# Mutating a nanobody against a carboxymuconolactone decarboxylase-like protein

The target is a carboxymuconolactone decarboxylase-like domain-containing protein from an unclassified Oleiphilus.

Target sequence: MSEQNKNLHATEDRKDVIAKLQELSPDFVGMISEFALGKVFDRPVLDDKLKEVVAITALISLGTERLLGHLESALADGFSKDELAEIIMLASIYLGFPRAIDAMLMLHEVASVQSNTAGLQGEK

Starting nanobody, numbered sequentially along the chain: QVQLVESGGGLVQAGGSLRLSCAASGFRFYGALIAWYRQAPGKEREWVAAITSILGRTRYADSVKGRFTISRDNAKNTVYLQMNSLKPEDTAVYYCNVERGFLNIPIEEYWGQGTQVTVSA

Here is the predicted structure of the unmutated complex.
């Protein structure tokens, strides 16, 4: 983690992001905590893997930079590169190749970083 | 109301074993990164082990690899740290930490009160 922490900047310093959001509006952070986590993610019907697939697919369609960090987080949780590529391939037939190509390139970038920082230690 | 309660600490001779527990109430563990940290007197708190909620990937600090095992029981909302082959250097207050994120932003973080582990020579 100490040396791998240095290249988590491929996306964003996670502590800096939350600190800025809390500084700007604690209420907004509270809305995410209470609604997104507490009332939606905590629902028991779908397993967590299915919830993650839905999230990735939606982020592909939006074309947001948040997808890069989300793919990084999914790899760290133990999703394989092949699983994420299959999700993107399936999404492509509904979302189109431009979004899917962008998502594949993001996956390639994140997987290359994860490979270089294998053995996450001291992770936060 | 969210609470984390650690237990299982105590005094043990070098080479012995302890099993720490972290029981959570007021939220579920899924979607969370659950970790154990420790802090010896006069030292900074250091990370020990972590387990992810979706796929249960485990990671360990080099100083504890092969000796410590983190596991979870989602039905009991509890995470365990099995500590074997304990050394005097493992003496510390052990803390449970839960972080829940959204879009890779750490939205929620909770700490327990800690449990003392003392390993005598």
């Amino acid at each position: 983690m100490s040396e791998q922490n240095k290249n988590l900047h491929a996306t964003e310093d996670r502590k800096d992001v939350i600190a800025k959001l809390q500084e700007l509006s604690p209420d907004f952070v509270g809305m995410i905590s209470e609604f997104a986590l507490g009332k939606v993610f905590d629902r028991p019907v779908l397993d967590d893997k299915l919830k993650e697939v839905v999230a990735i697919t939606a982020l592909i369609s939006l074309g947001t930079e948040r997808l890069l960090g989300h793919l990084e987080s999914a790899l760290a949780d133990g999703f394989s590169k092949d699983e994420l590529a299959e999700i993107i391939m399936l999404a492509s037939i509904y979302l189109g190749f431009p979004r899917a190509i962008d998502a594949m390139l993001m996956l390639h970038e994140v997987a290359s970083v994860q490979s270089n920082t294998a053995g996450l230690q001291g992770e936060k | 109301q969210v609470q984390l309660v650690e237990s299982g600490g105590g005094l043990v001779q070098a080479g012995g074993s302890l099993r720490l527990s972290c029981a959570a109430s007021g939220f579920r563990f899924y979607g969370a990164l659950i970790a154990w940290y420790r802090q010896a007197p006069g030292k900074e708190r250091e990370w020990v082990a972590a387990i992810t909620s979706i796929l249960g990937r485990t990671r360990y600090a080099d100083s504890v690899k092969g000796r410590f095992t983190i596991s979870r029981d989602n039905a009991k909302n509890t995470v365990y740290l099995q500590m074997n082959s304990l050394k005097p250097e493992d003496t510390a207050v052990y803390y449970c930490n839960v972080e829940r994120g959204f879009l890779n932003i750490p939205i929620e973080e909770y700490w327990g009160q800690g449990t003392q582990v003392t390993v005598s020579a």

Every structure and every effect on binding described here is predicted by computation, not measured.

## Step 1: I54V and L55G

Together, I54V and L55G are predicted to be harmless but no help, so the starting design remains the parent, the best design so far. In CDR2, Val54 keeps the isoleucine's contacts with target Asp48, Lys49, Asp77 and Phe79 and adds a main-chain hydrogen bond to Asp77. Gly55 gives up nearly all of the leucine's hold on target Asp77 to Phe79, so gain and loss may cancel.

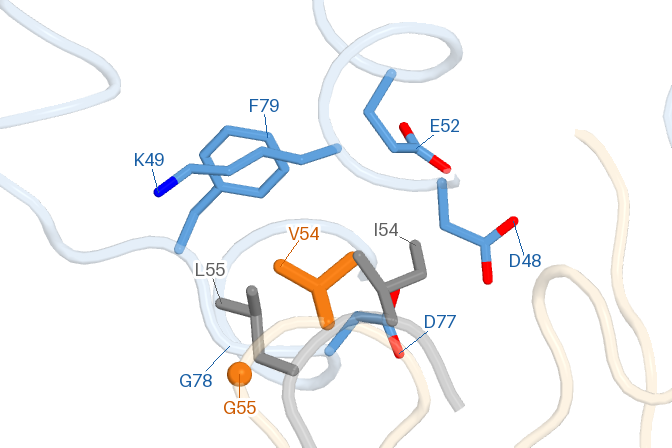
I54V and L55G near target Asp48, Lys49, Asp77 and Phe79, with old side chains gray, new ones orange and target residues blue. Only one of the repeated predictions is pictured each time, with dashes for its possible hydrogen bonds; the description keeps to bonds found in a majority of the models.

## Step 2: T52V and R57G

The calculation disfavors T52V with R57G, and the parent stays. In CDR2, Thr52 hydrogen-bonds to the side chain and backbone of target Asp77; valine is similar in size but has no hydroxyl to do so. Gly57 loses the arginine's bond to the backbone of target Leu75 and its contact with Asp77 and Gly78. Either loss could matter.

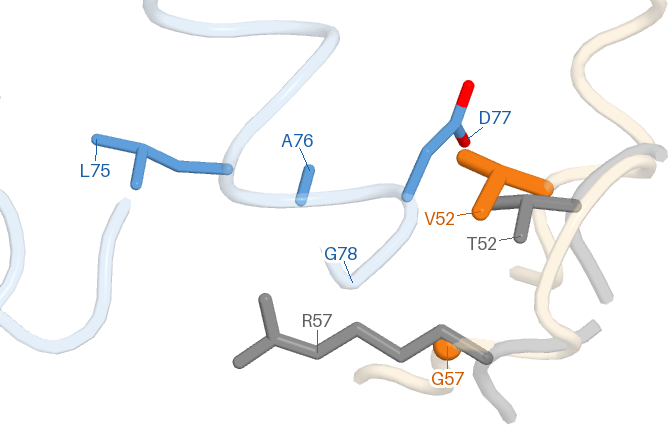
T52V and R57G beside target Leu75, Ala76, Asp77 and Gly78.

## Step 3: T52H and P106Y

With T52H and P106Y the modelled interaction gets weaker, and neither is kept. His52 lies against target Ala76 and Asp77 without the threonine's hydrogen bonds. In CDR3, Tyr106 retains the proline's contact with target Arg14 but not Ile18, while binder Ile105 leaves target Leu21 and binder Glu99 loses its salt bridge to Arg14. The larger rings may fit these sites poorly.

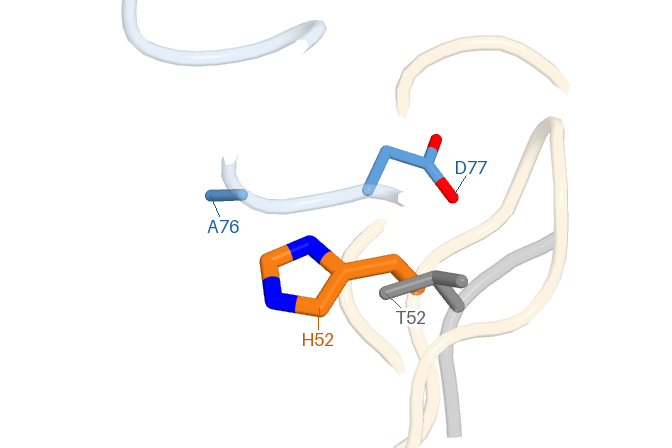
T52H next to target Ala76 and Asp77.

## Step 4: L103I and I105V

The CDR3 pair L103I and I105V ranks lower and is dropped. Leu103 rests against target Leu59 and Arg66, with a backbone hydrogen bond to the latter; isoleucine keeps only the packing against Arg66. Ile105 sits among target Val17, Ile18 and Leu21, a hydrophobic patch that the shorter valine hardly reaches. Even conservative mutations appear to loosen this loop's fit.

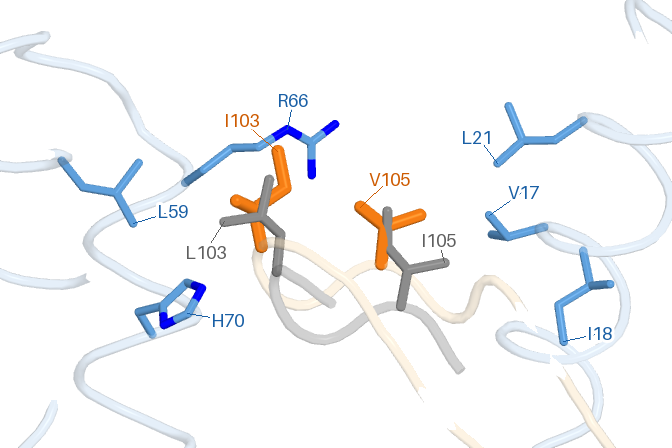
L103I and I105V among target Val17, Ile18, Leu21, Leu59 and Arg66.

## Step 5: R28G and R57V

R28G with R57V is favored by the calculation, and this design becomes the parent. In CDR1, Arg28 bonds to the backbone of target Asp42, whereas Gly28 engages that residue through its own backbone. Val57 gives up target Leu75 and Gly78 but stays against Asp77. Elsewhere, binder Tyr30 gains hydrogen bonds to target Glu52, and the backbone of binder Ser53 bonds to Asp77. Removing the long arginines may let both loops settle better, though their shares cannot be separated.

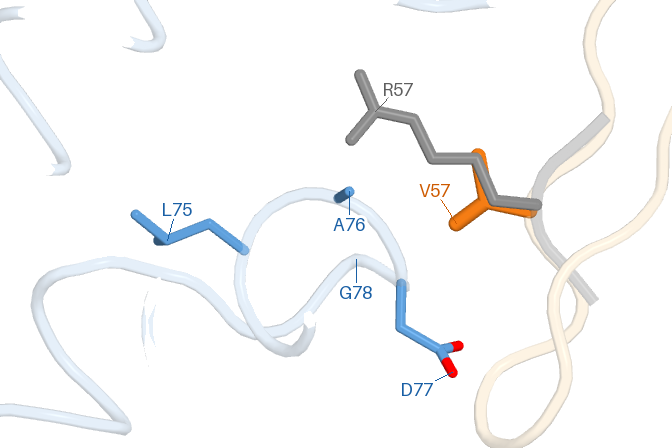
R57V alongside target Leu75 through Gly78.

## Step 6: L33I and L55N

L33I and L55N leave the ranking about level, so the parent is unchanged. Binder position 33, in CDR1, has no stable contact with either side chain. Asn55 trades the leucine's packing against target Lys49 and Phe79 for hydrogen bonds to Lys49 and the Asp77 backbone. Binder Ser53 and Val57 lose their hold on Asp77, which may offset the new bonds.

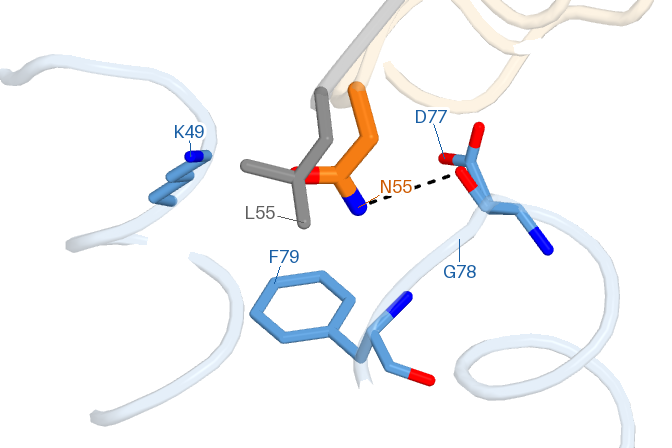
L55N with target Lys49, Asp77, Gly78 and Phe79.

## Step 7: Y30R and N97Y

The predicted effect of Y30R with N97Y is neutral, and neither is carried forward. Tyr30 lies against target Phe41, Asp48 and Lys51 and bonds to Glu52. Arg30 instead meets target Pro44 and forms a salt bridge with Asp48, but sits near the like charge of Lys51. Tyr97, in CDR3, only grazes target Lys15. The nanobody shifts and its Glu109 pairs with Lys15, so new salt bridges may compensate for the lost tyrosine contacts.

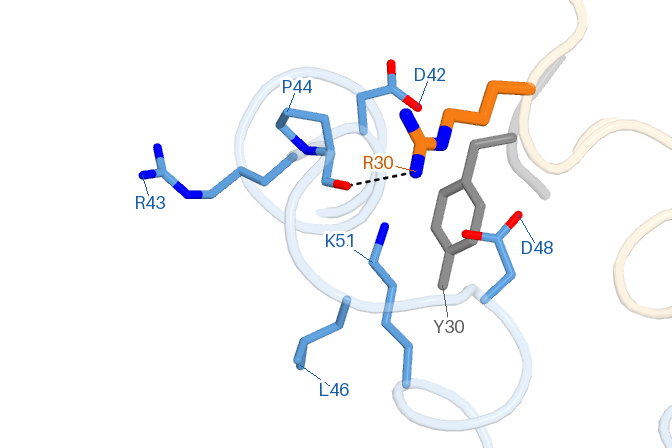
Y30R near target Pro44, Asp48 and Lys51, with the parent superimposed on the new pose.

## Step 8: I54V and N104E

The modelled interaction gets stronger with I54V and N104E, and both enter the parent. In CDR3, Asn104 bonds to target Arg14, while Glu104 turns to the helix carrying Gly69, His70 and Ser73 and hydrogen-bonds to the last two. Histidine and serine can both donate to a carboxylate. Val54 keeps the isoleucine's contacts except target Glu52. The glutamate looks the likelier contributor, although it is not tested alone.

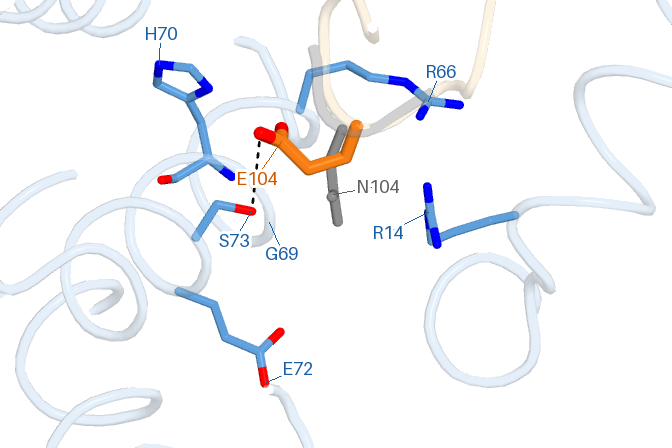
N104E amid target Arg14, Gly69, His70 and Ser73.

## Step 9: L55N and G101S

L55N combined with G101S is predicted to be helpful, giving a new parent. Asn55 loses the leucine's packing against target Asp77 and Phe79, but keeps its main-chain bond to Asp77 and adds a bond to that residue's backbone. In CDR3, Ser101 merely brushes target Phe41, much as glycine does. Binder Thr52 and Arg59 now reach target Leu8. Since L55N brings no gain in step 6, the benefit may depend on Ser101 or on the changed background.

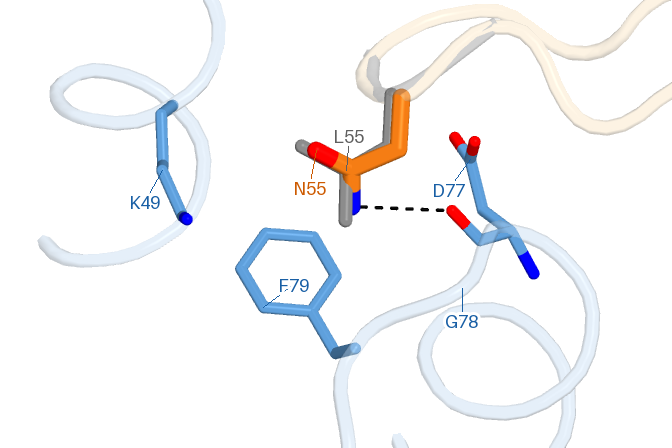
L55N beside target Lys49 and Asp77 through Phe79.

## Step 10: L33E and I107V

The calculation is indifferent to L33E with I107V, and the parent stands. Binder Leu33 by now touches target Leu8 and His9; glutamate loses these contacts, and binder Thr52 and Arg59 also leave Leu8. In CDR3, Val107 keeps the isoleucine's contacts with target Ile32 and Leu37 and exchanges Ser33 for Val29. This suggests that a smaller aliphatic residue suffices here and that the Leu8 contacts contribute little.

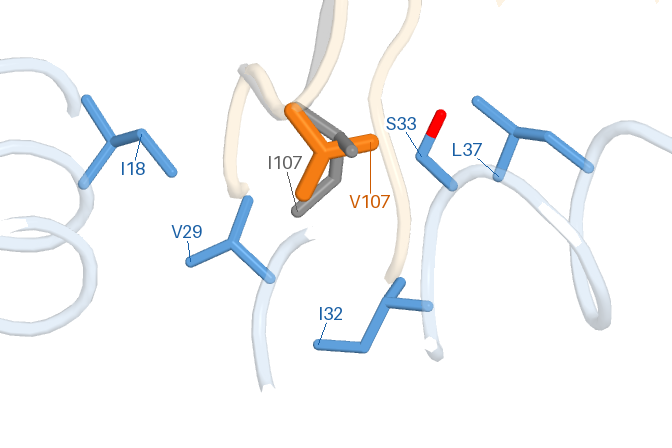
I107V among target Val29, Ile32, Ser33 and Leu37.

## Step 11: R59G and I105V

R59G and I105V have a negative predicted effect and are discarded. In CDR2, Gly59 retains only a trace of the arginine's contact with target Leu8. Val105 again falls short of the patch formed by target Val17, Ile18 and Leu21. The same loss appears in step 4, which points to the isoleucine's extra carbon, though a second mutation is present each time.

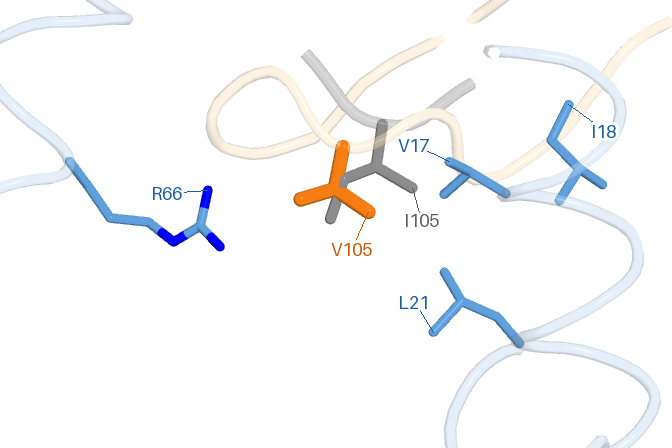
I105V facing target Val17, Ile18, Leu21 and Arg66.

## Step 12: L33N and R59W

The design with L33N and R59W ranks lower and does not replace the parent. Asn33 loses target His9 but stays against Leu8 and bonds to its backbone. Trp59 keeps the arginine's contact with target Leu8 and adds Leu120. With further contacts appearing at target His9 and Glu123, the interface offers no clear explanation for the drop.

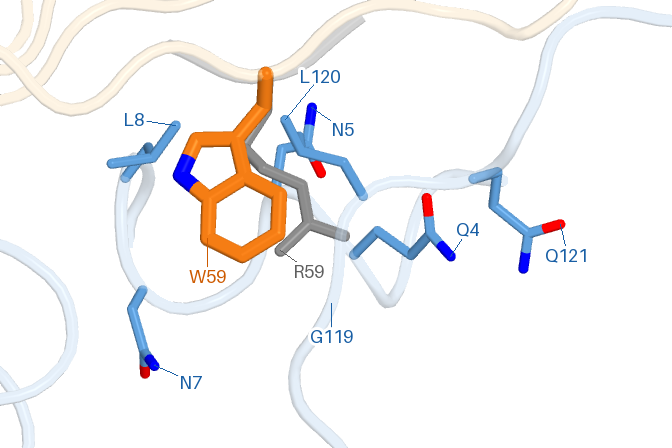
R59W near target Asn5, Leu8 and Leu120.

## Step 13: Y30W and V54T

Y30W with V54T is strongly disfavored by the calculation, and the parent is retained. Trp30 keeps the tyrosine's packing and reaches target Leu37, but loses the hydrogen bonds to Glu52. Thr54 puts a hydroxyl where valine has a methyl, still beside target Asp48, Lys49 and Phe79, and the backbones of binder residues 53 and 54 both release Asp77. Losing polar anchors in CDR1 and CDR2 at once may explain the size of the effect.

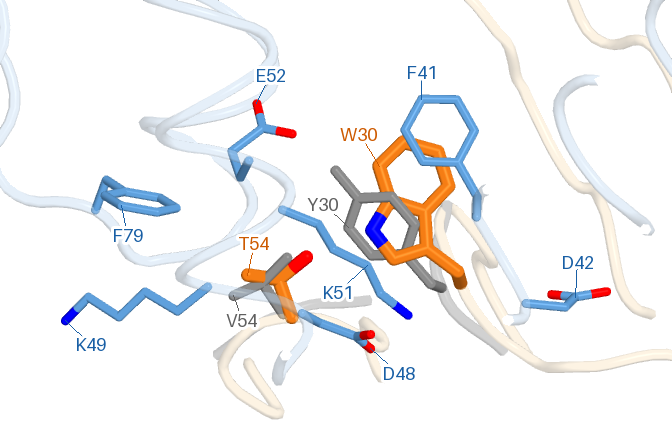
Y30W and V54T with target Phe41, Asp48, Lys49, Glu52 and Phe79.

## Step 14: V57K and E104N

V57K and E104N are predicted to be harmful together and are not kept. Lys57 adds target Gly78 to the valine's contact with Asp77. Asn104 returns to target Arg14 and also bonds to Glu72, giving up the glutamate's bonds to His70 and Ser73. The pose moves, and the CDR2 bonds around Asp77 rearrange. As in step 8, the result is consistent with a preference for glutamate at 104.

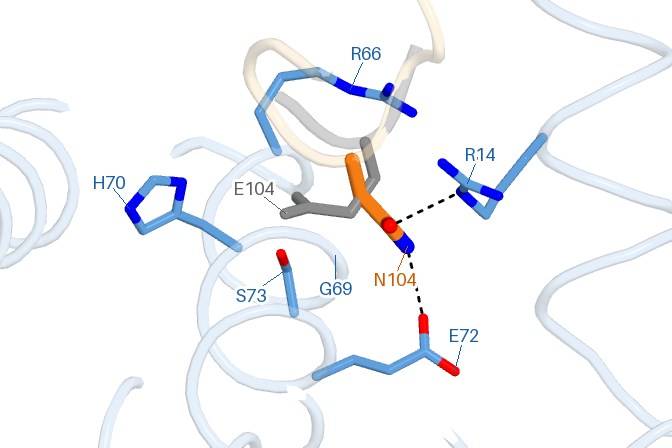
E104N with target Arg14, His70, Glu72 and Ser73.

## Step 15: T52R and R100L

With T52R and R100L the design ranks far lower and is set aside. The complex cannot be modelled reliably, so only the parent's contacts can be read. There, Thr52 bonds to target Asp77, and CDR3 Arg100 lies along target Leu37 and forms a salt bridge with Asp42. Leucine cannot make that bridge, and arginine may be too long for position 52.

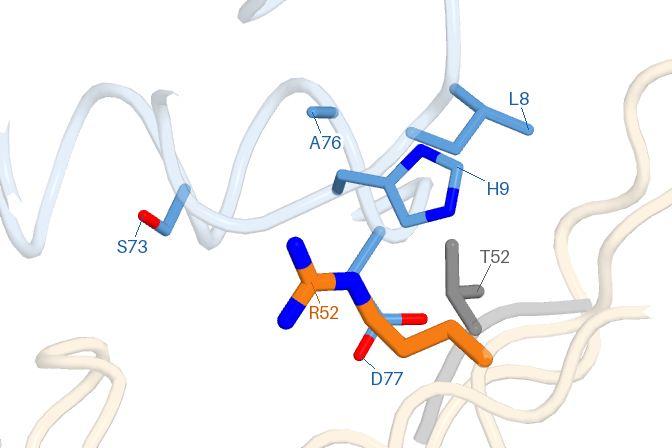
T52R near target Leu8, Ala76 and Asp77, with the variant superimposed on the parent's pose.

## Step 16: S53Y and L103I

S53Y and L103I weaken the modelled interaction, so the parent stays. In CDR2, Tyr53 loses the serine's main-chain bond to target Asp77 and only skims Asp48 and Asp77. Ile103 contacts target Leu59 and Arg66, as leucine does. The lost bond is a plausible cause, but L103I is also in the disfavored pair of step 4 and may contribute.

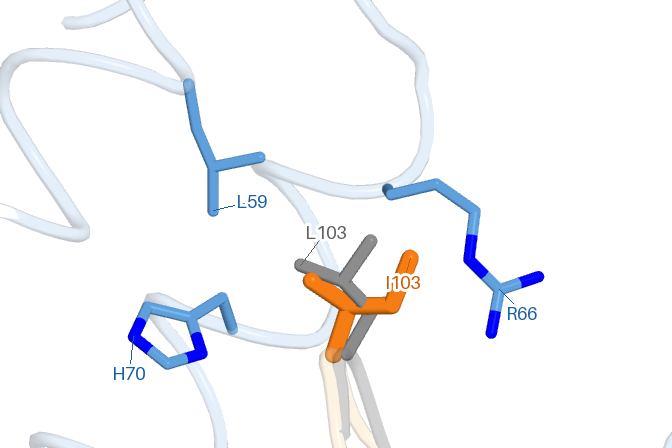
L103I beside target Leu59, Arg66 and His70.

## The resulting design

The best design is the one from step 9, carrying R28G, I54V, L55N, R57V, G101S and N104E. It ranks far higher than the start, and its interface is predicted with confidence.

Final sequence: QVQLVESGGGLVQAGGSLRLSCAASGFGFYGALIAWYRQAPGKEREWVAAITSVNGVTRYADSVKGRFTISRDNAKNTVYLQMNSLKPEDTAVYYCNVERSFLEIPIEEYWGQGTQVTVSA

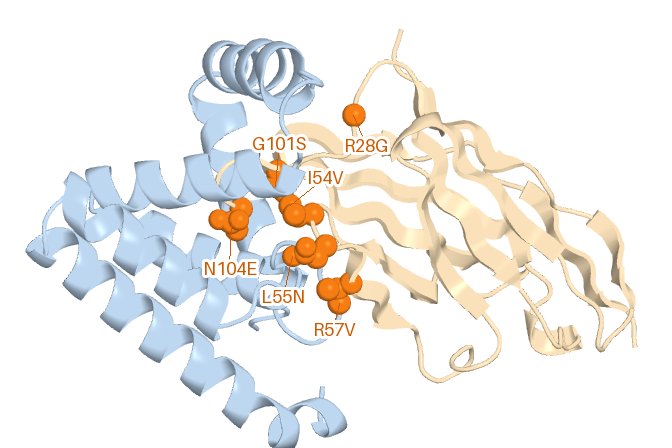
The whole final complex, with the target pale blue, the binder pale orange and side chains that differ from the start as orange spheres.

## What this target wants from a binder

Because the mutations come in pairs, preferences at single positions are inferences. The predictions favor a compact CDR2 that surrounds target Asp77 with hydrogen bonds, many from the main chain: threonine at 52, serine at 53, an aliphatic residue at 54 and valine at 57. Position 55 is more permissive, with asparagine in the best design. In CDR1, they favor Gly28 at target Asp42 and Tyr30, whose ring meets target Phe41 and whose hydroxyl can bond to Glu52.

In CDR3, they favor Arg100 opposite target Asp42 and Glu104 at target His70 and Ser73. Hydrophobic side chains cover the target's helices: Leu103 on Leu59, Ile105 on Val17, Ile18 and Leu21, Pro106 on Ile18, and isoleucine or valine at 107 on Ile32 and Leu37. Binder Phe102 and Glu108 also sit in the interface but are untested.

The calculation disfavors designs that replace Thr52, put large rings at 53 or 106, shorten Ile105, change the branching of Leu103, or place glycine or tryptophan at binder position 59. The largest predicted penalties come with Y30W plus V54T and with T52R plus R100L. Extra contacts near the target's termini bring no dependable predicted gain.